Q: What is the target, and where does the binder sit?

A: It is a bacterial two-component response regulator, possibly a single domain of it. The binder, a nanobody, covers a helical surface bearing both acidic and hydrophobic side chains, along with the target's N-terminal tail. All structures and binding changes here are computed, and none has been checked by measurement.

Q: These are the sequences, each numbered sequentially rather than by an antibody scheme.

Target: MEDELTMPSEPRVRPLILLADDDVDIRTLVRLAIEGIDCDIIEASDGEIALEQILVEAPNLVVLDVMMPGLTGWEVCKYVKSKEGYKEIQILMLTAVGETVNQMTAPLYGADAYLDKPFDMDEIVQVIQGLLSKLKS

Starting nanobody, the initial working design: EVQLVESGGGLVQAGESLRLSCAASGSAEPWHYNGWYRQPPGKQREGVAAIMGRATMTYAESVKGRFAISKANAKNTVYLQMNSLRPEDTAVYYCKVENVWRDYWGQGTQVTVSS

Modelled complex:
Amino acid sequence: MEDELTMPSEPRVRPLILLADDDVDIRTLVRLAIEGIDCDIIEASDGEIALEQILVEAPNLVVLDVMMPGLTGWEVCKYVKSKEGYKEIQILMLTAVGETVNQMTAPLYGADAYLDKPFDMDEIVQVIQGLLSKLKS
Amino acid sequence: EVQLVESGGGLVQAGESLRLSCAASGSAEPWHYNGWYRQPPGKQREGVAAIMGRATMTYAESVKGRFAISKANAKNTVYLQMNSLRPEDTAVYYCKVENVWRDYWGQGTQVTVSS
Repeated sequence: MEDELTMPSEPRVRPLILLADDDVDIRTLVRLAIEGIDCDIIEASDGEIALEQILVEAPNLVVLDVMMPGLTGWEVCKYVKSKEGYKEIQILMLTAVGETVNQMTAPLYGADAYLDKPFDMDEIVQVIQGLLSKLKS
Repeated sequence: EVQLVESGGGLVQAGESLRLSCAASGSAEPWHYNGWYRQPPGKQREGVAAIMGRATMTYAESVKGRFAISKANAKNTVYLQMNSLRPEDTAVYYCKVENVWRDYWGQGTQVTVSS
């Protein structure tokens, strides 16, 4: 238990948001929706790339699609939330139609919020802003 | 079956350096976590250094500035460069690798630092 290493934590001047979705149209839509938020954006098109980016860049917020090639968004979320130093990263799951699975699964994997696709531009902005407000600068 | 083989341990005098190696065999699976741990005599195992993903490194406070972790992905090997060794660094050193599903531990290599 006490043998766990603490990840280095460096404050960011601007929040870093990772958009992880294999659908380029969704990534474009989310990027447009958050255009007014003062943040930096990185992208990933599959679950393996998403996990690598999370482990390397330590973004403040991840917008994470469930169904991606490689690792699923649930697998990525569970792993990230299991690691000390990464579990404060805010994770918004974007889920496809299939609400029963999403409602049962999100609490088990520790996701901070979820939103079904399709979603309104205003809706996702409000959720993201809410999640970003939980960061300590 | 994945097996981890540590090497590079031994007996050295305080102030000297050692380089530990951990080679993984039996799988070419990419590891999302590569770490070194140690168990000093009569104490619990403690974390020493880790690499998350390709390049995110963390160190225990007691080794910062003296130890450096690195990896050679082509050789599936993780290294621990230990400089300015002290008697309190005496321990059995273990490597660990993990992915999202499971972890594996090496058998350990003894490092003894005499004054």

Take the binder mutations Arg54→Gly, Thr56→Arg, Thr58→Val and Asn99→Glu. On the target, Arg54 contacts Glu52, Thr56 hydrogen-bonds to the Leu55 and Val56 backbone, Thr58 to the Thr6 backbone, and Asn99 grazes Tyr79. Would you keep this mutant or drop it?

A: Drop it; predicted binding suffers. No reliable pose emerges. Losing both threonine hydroxyls may matter, but the four effects cannot be separated.

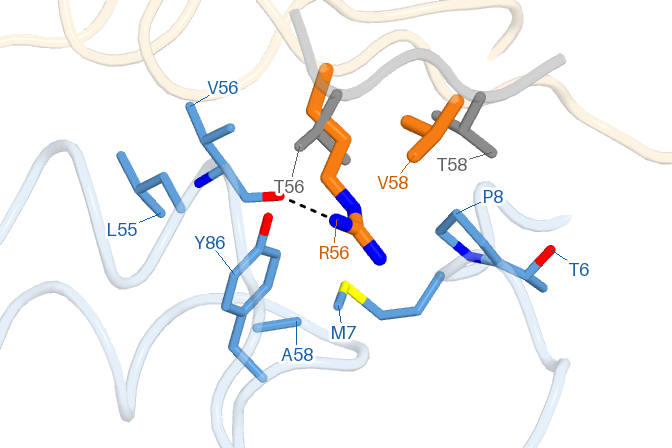
Thr56→Arg and Thr58→Val near target Thr6, Met7 and Leu55, with old side chains gray, new ones orange and target residues blue. Only one of the repeated predictions is pictured each time, with dashes for its possible hydrogen bonds; some don't hold up in repeat predictions, and the text doesn't count them.

Q: How would you characterise the impact of Arg54→Lys, Glu98→Tyr, Asn99→Asp and Val100→Thr? Glu98 hydrogen-bonds to target Tyr79 and forms a salt bridge with Lys83, while Val100 rests against Leu71 and Tyr79.

A: The modelled bound state is greatly destabilised, and its geometry is uncertain. Tyrosine cannot form that salt bridge, and threonine puts a hydroxyl at a hydrophobic contact; either could contribute.

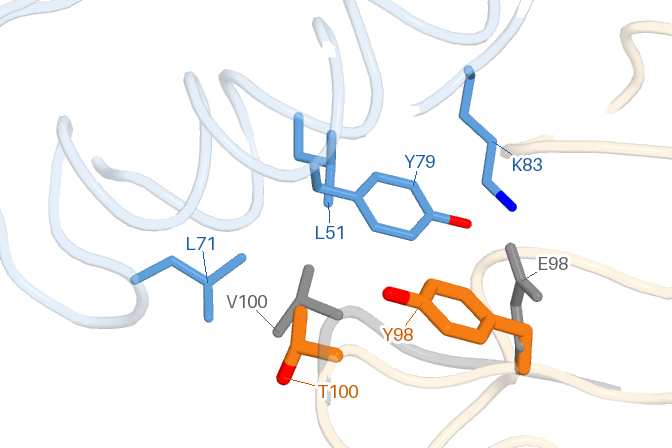
Glu98→Tyr and Val100→Thr, overlaid on the earlier pose, near target Leu71, Tyr79 and Lys83.

Q: Does pairing Arg54→Lys, beside target Glu52, with Val100→Ile, against Leu71 and Tyr79, improve binding?

A: No, it is predicted to bind worse. Both mutations are conservative, and without a trustworthy pose the loss is unexplained.

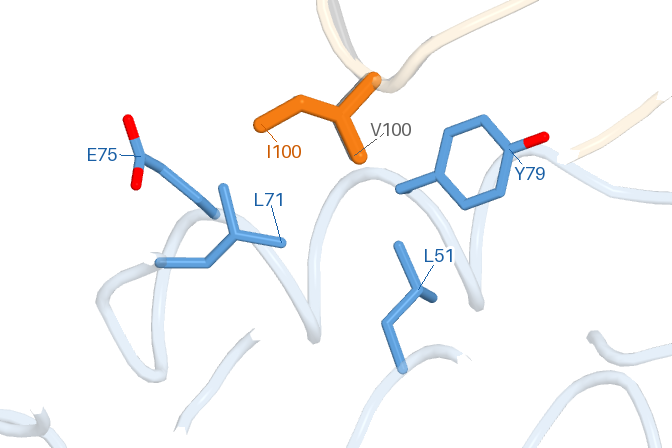
Val100→Ile near target Leu51, Leu71 and Tyr79.

Q: Binder Gly53 only brushes target Glu52 and Leu55. Would you keep Gly53→Ile on its own?

A: Drop it; computed binding suffers. The mutant has no dependable placement. With the loops as they are, a branched side chain may crowd the helix or restrict the CDR2 backbone.

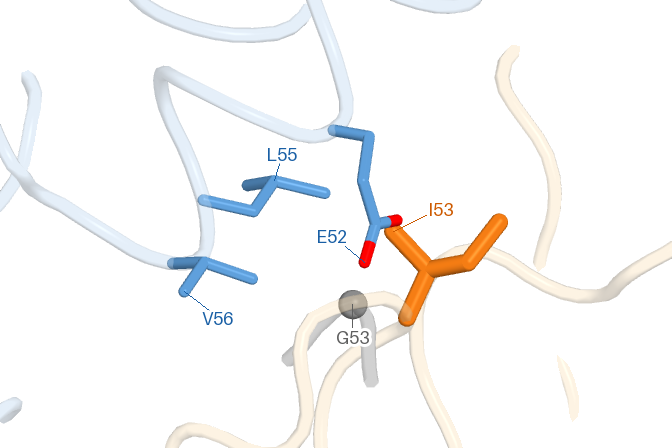
Gly53→Ile, overlaid on the earlier pose, near target Glu52, Leu55 and Val56.

Q: What do Gly53→Arg, Thr56→Leu, Glu98→Asp and Trp101→Asp do to the bound state? Besides the contacts described for the first three, Trp101 lies against target Leu71 and Glu75.

A: It is strongly destabilised in the prediction, with no clear pose. Replacing a large aromatic ring with an acid beside Glu75 is one plausible cause among several.

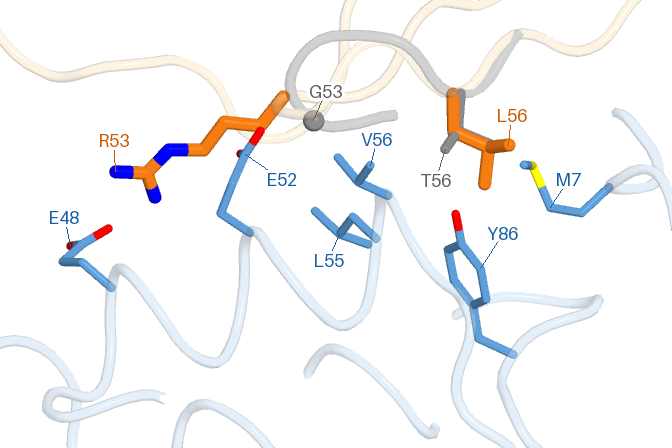
Thr56→Leu and Gly53→Arg, overlaid on the earlier pose, near target Met7, Glu52 and Leu55.

Q: Met52 nestles among target Met7, Leu55 and Tyr86. Do Met52→Tyr, Arg54→Ile, Thr58→Ala and Glu98→Arg, which also alter contacts with Glu52, the tail and Lys83, help binding?

A: No, expected binding is far worse, and the pose is unresolved. Arg98 would put a positive charge beside Lys83 and Ala58 lacks a hydroxyl, though neither effect is isolated.

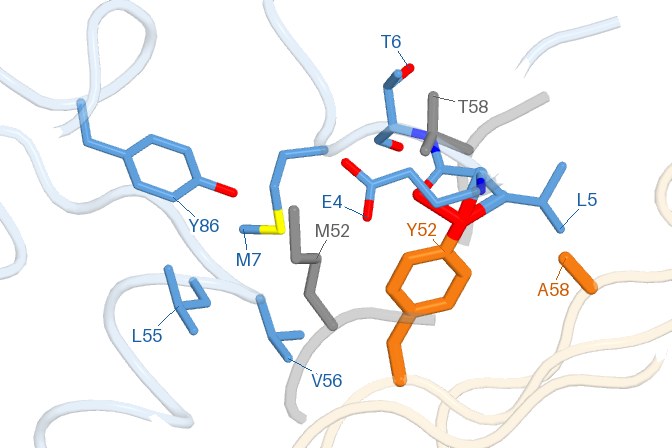
Met52→Tyr and Thr58→Ala near target Leu5, Met7, Leu55 and Tyr86.

Q: Keep or drop Gly53→Pro, Thr56→Ala, Thr58→Asn and Tyr59→Phe? Gly53 skims the helix, both threonines bond to target backbone, and Tyr59 just reaches Leu5.

A: Drop them; predicted binding falls. With no firm pose to inspect, proline stiffening CDR2 or the loss of the threonine bonds is only a guess.

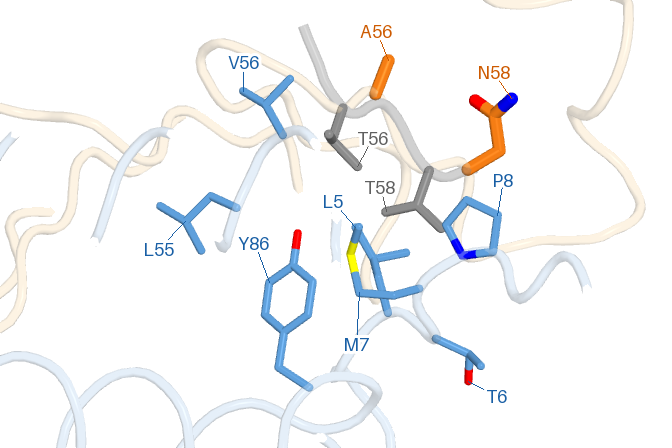
Thr58→Asn and Thr56→Ala, overlaid on the earlier pose, near target Thr6, Met7 and Val56.

Q: How does Thr56→Lys alone affect the bound state? The threonine contacts target Met7 as well as bonding to the Leu55 and Val56 backbone.

A: The modelled bound state is stabilised, so this becomes the working design. Lys56 lies against Met7 and Val56. The threonine's hydrogen bonds go, as does the packing of Arg54 against Glu52. Lysine's long carbon chain may suit these hydrophobic neighbours, and its charge the acidic surface, although no new salt bridge appears.

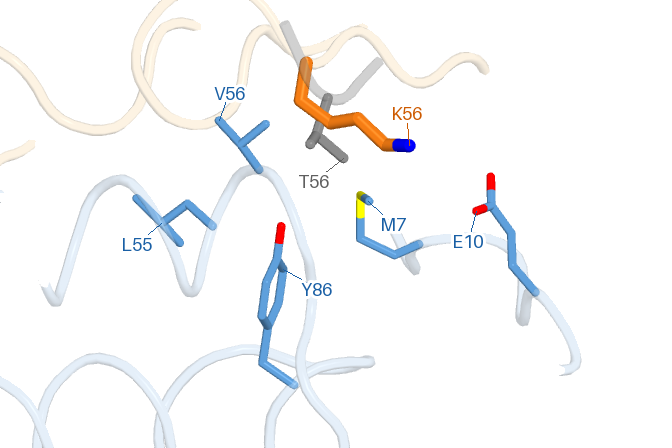
Thr56→Lys near target Met7, Glu10, Leu55 and Val56.

Q: Do Gly53→Asp and Thr58→Arg strengthen binding? Gly53 is near target Glu52 and Leu55, and Thr58 now rests against Leu5 and Met7.

A: No, computed binding is much weaker, with no credible pose. Aspartate could repel Glu52, and arginine may fit poorly against the tail's hydrophobic residues.

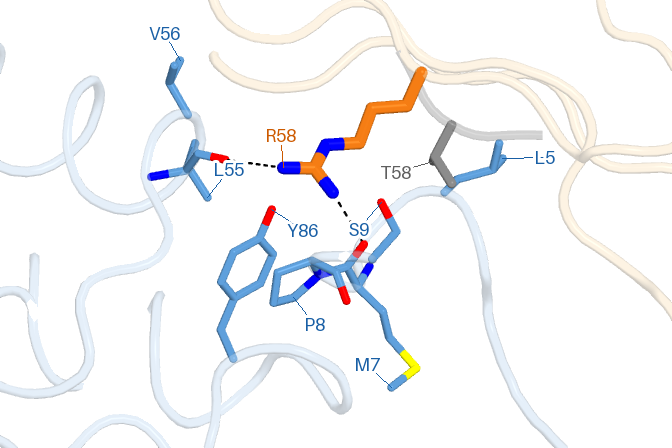
Thr58→Arg near target Leu5, Met7 and Pro8.

Q: Would you keep Arg54→Lys with Glu98→Arg? Arg54 makes a backbone hydrogen bond to target Glu52, and Glu98 engages Tyr79 and Lys83.

A: Drop them; predicted binding suffers badly. The pose is uncertain, but turning a salt bridge with Lys83 into a meeting of positive charges is a likely cost. The lysine may contribute too.

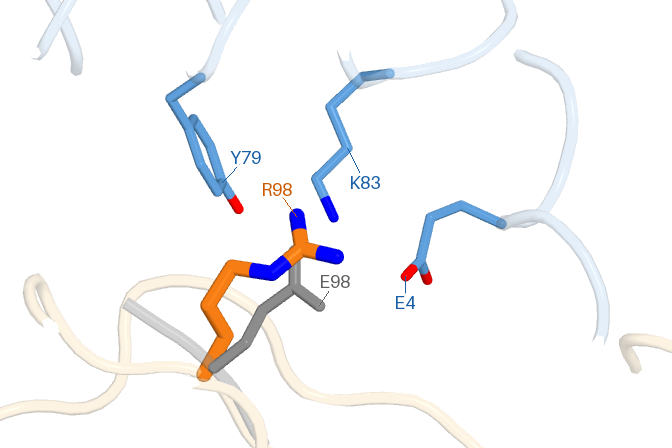
Glu98→Arg, overlaid on the earlier pose, near target Glu4, Tyr79 and Lys83.

Q: What is the impact of Met52→Leu and Glu98→Asp? Met52 currently touches target Leu55 and Tyr86, and Glu98 still holds Tyr79 and Lys83.

A: The bound state is predicted to be stabilised, and both mutations enter the working design. Leu52 contacts Thr6, Met7 and Leu55. Asp98 keeps the hydrogen bond and salt bridge, despite sitting near the like-charged Glu4. Binder Tyr33 gains packing and a backbone hydrogen bond at target Leu5, and binder Tyr37 meets Glu4. A closer fit to the tail may explain the gain, which belongs to the pair.

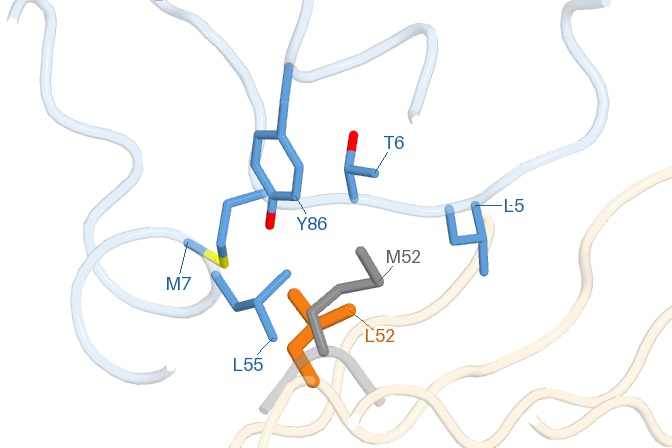
Met52→Leu near target Thr6, Met7 and Leu55.

Q: Does Leu52→Arg with Lys96→Phe raise affinity? Leu52 has those contacts with Thr6, Met7 and Leu55, while Lys96 forms a salt bridge with target Glu4 and lies close to Lys83.

A: No, predicted affinity drops sharply, and no pose is convincing. A charge in a hydrophobic spot and a lost salt bridge could both hurt.

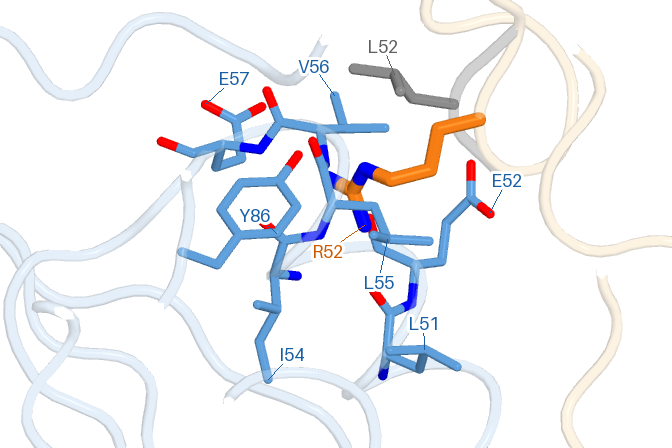
Leu52→Arg, overlaid on the earlier pose, near target Leu51, Leu55 and Tyr86.

Q: Thr58 now makes only slight contact with target Leu5 and Thr6, and Tyr59 with Leu5. Keep or drop Thr58→Trp and Tyr59→Gln?

A: Drop them; modelled binding suffers greatly, leaving the placement in doubt. Such light contacts do not explain the loss, though tryptophan may be too bulky beside the tail.

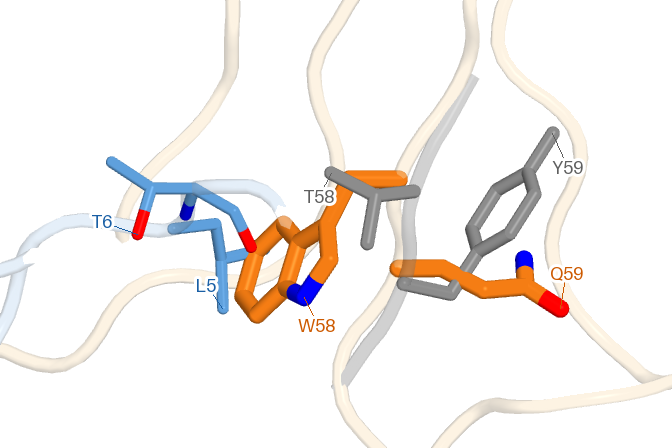
Thr58→Trp and Tyr59→Gln, overlaid on the earlier pose, near target Leu5 and Thr6.

Q: How about the bound state with Gly53→Leu, Arg54→Ala, Asp98→Tyr and Asn99→Gly? The first two positions face target Glu52, Asp98 engages Tyr79 and Lys83, and Asn99 skims Tyr79.

A: It is heavily destabilised in the model, with no reliable arrangement. Removing the acid that pairs with Lys83 may contribute, as may the CDR2 mutations.

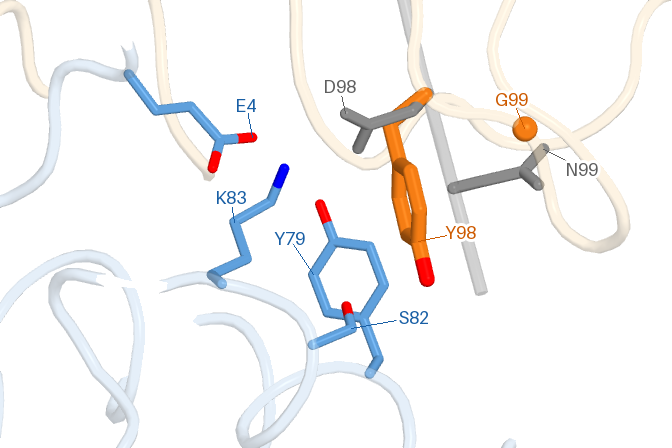
Asp98→Tyr and Asn99→Gly, overlaid on the earlier pose, near target Tyr79 and Lys83.

Q: Does Gly53→Leu by itself, replacing that faint contact with target Glu52 and Leu55, improve binding?

A: No, it is expected to bind far worse, again without a dependable pose. This mutation is enough for a large loss, perhaps because the current arrangement leaves little room here.

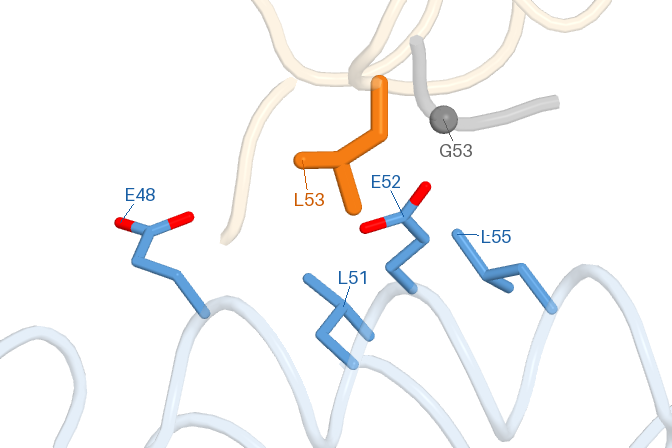
Gly53→Leu near target Glu48, Glu52 and Leu55.

Q: Would you keep Pro30→Arg, His32→Ile, Gly53→Ile and Ala55→Gly? Pro30 has no steady contact, His32 hydrogen-bonds to target Glu48 and touches Leu51 and Tyr79, and Gly53 and Ala55 brush Glu52.

A: Keep them; predicted binding improves, and this becomes the working design. The pose shifts. Arg30 forms a salt bridge with Glu48, Ile32 retains the Leu51 and Tyr79 contacts without the hydrogen bond, Ile53 leans on Glu48, and Gly55 stays peripheral. Binder Tyr37 and Gly47 gain hydrogen bonds to target Glu2 and Glu4, while Tyr33 loses Leu5 and Lys83.

Gly53→Ile lowered predicted binding alone in the starting design, so context evidently matters. The shifted pose or a more flexible Gly55 may make room for it, but no single mutation can take the credit.

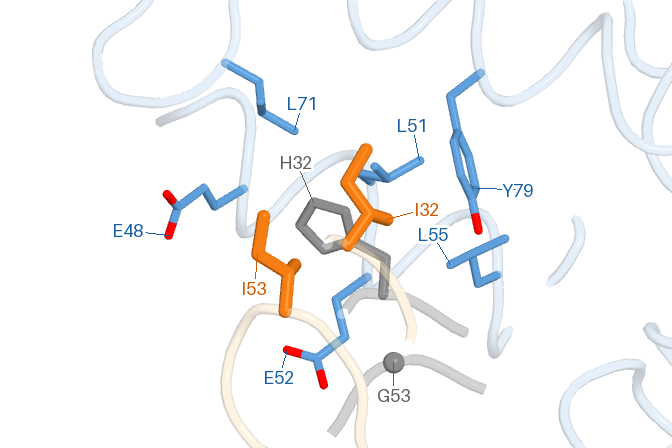
His32→Ile and Gly53→Ile near target Glu48, Leu51 and Tyr79.

Q: Which design is best overall?

A: That one, carrying Pro30→Arg, His32→Ile, Met52→Leu, Gly53→Ile, Ala55→Gly, Thr56→Lys and Glu98→Asp. Its predicted binding is far better than the start's, although confidence in the interface is only moderate.

Final sequence: EVQLVESGGGLVQAGESLRLSCAASGSAERWIYNGWYRQPPGKQREGVAAILIRGKMTYAESVKGRFAISKANAKNTVYLQMNSLRPEDTAVYYCKVDNVWRDYWGQGTQVTVSS

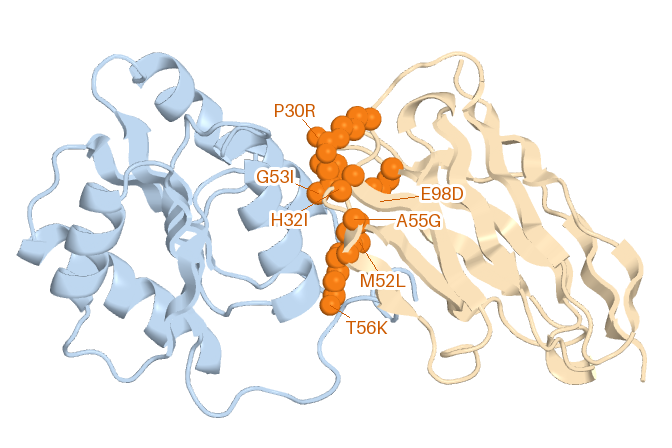
The final complex, with the target pale blue, the binder pale orange and side chains that differ from the start as orange spheres.

Q: What does this target want from a binder?

A: The predictions favor positive side chains facing the acidic helix: Arg30 pairs with target Glu48, Arg54 pairs with Glu52, and Lys56 lies against Glu52 and Val56. Between the charges they favor medium-sized hydrophobic residues, with Ile32 on Leu51 and Tyr79 and Leu52 on Leu55.

In CDR3 they favor an acid at position 98, engaging target Tyr79 and Lys83, with Asp103 also pairing with Lys83. Val100 and Trp101 cover the area around Lys78. The target's tail is held by hydrogen bonds from binder Tyr37, Gly47 and Thr58, and by a salt bridge from Lys96 to Glu2.

They disfavor enlarging position 53 on its own. Every mutant that removed the acid at 98, replaced Arg54 or Thr58, or put arginine or tyrosine at 52 also fared worse. Those mutations always came with others, so the predictions argue against them more tentatively.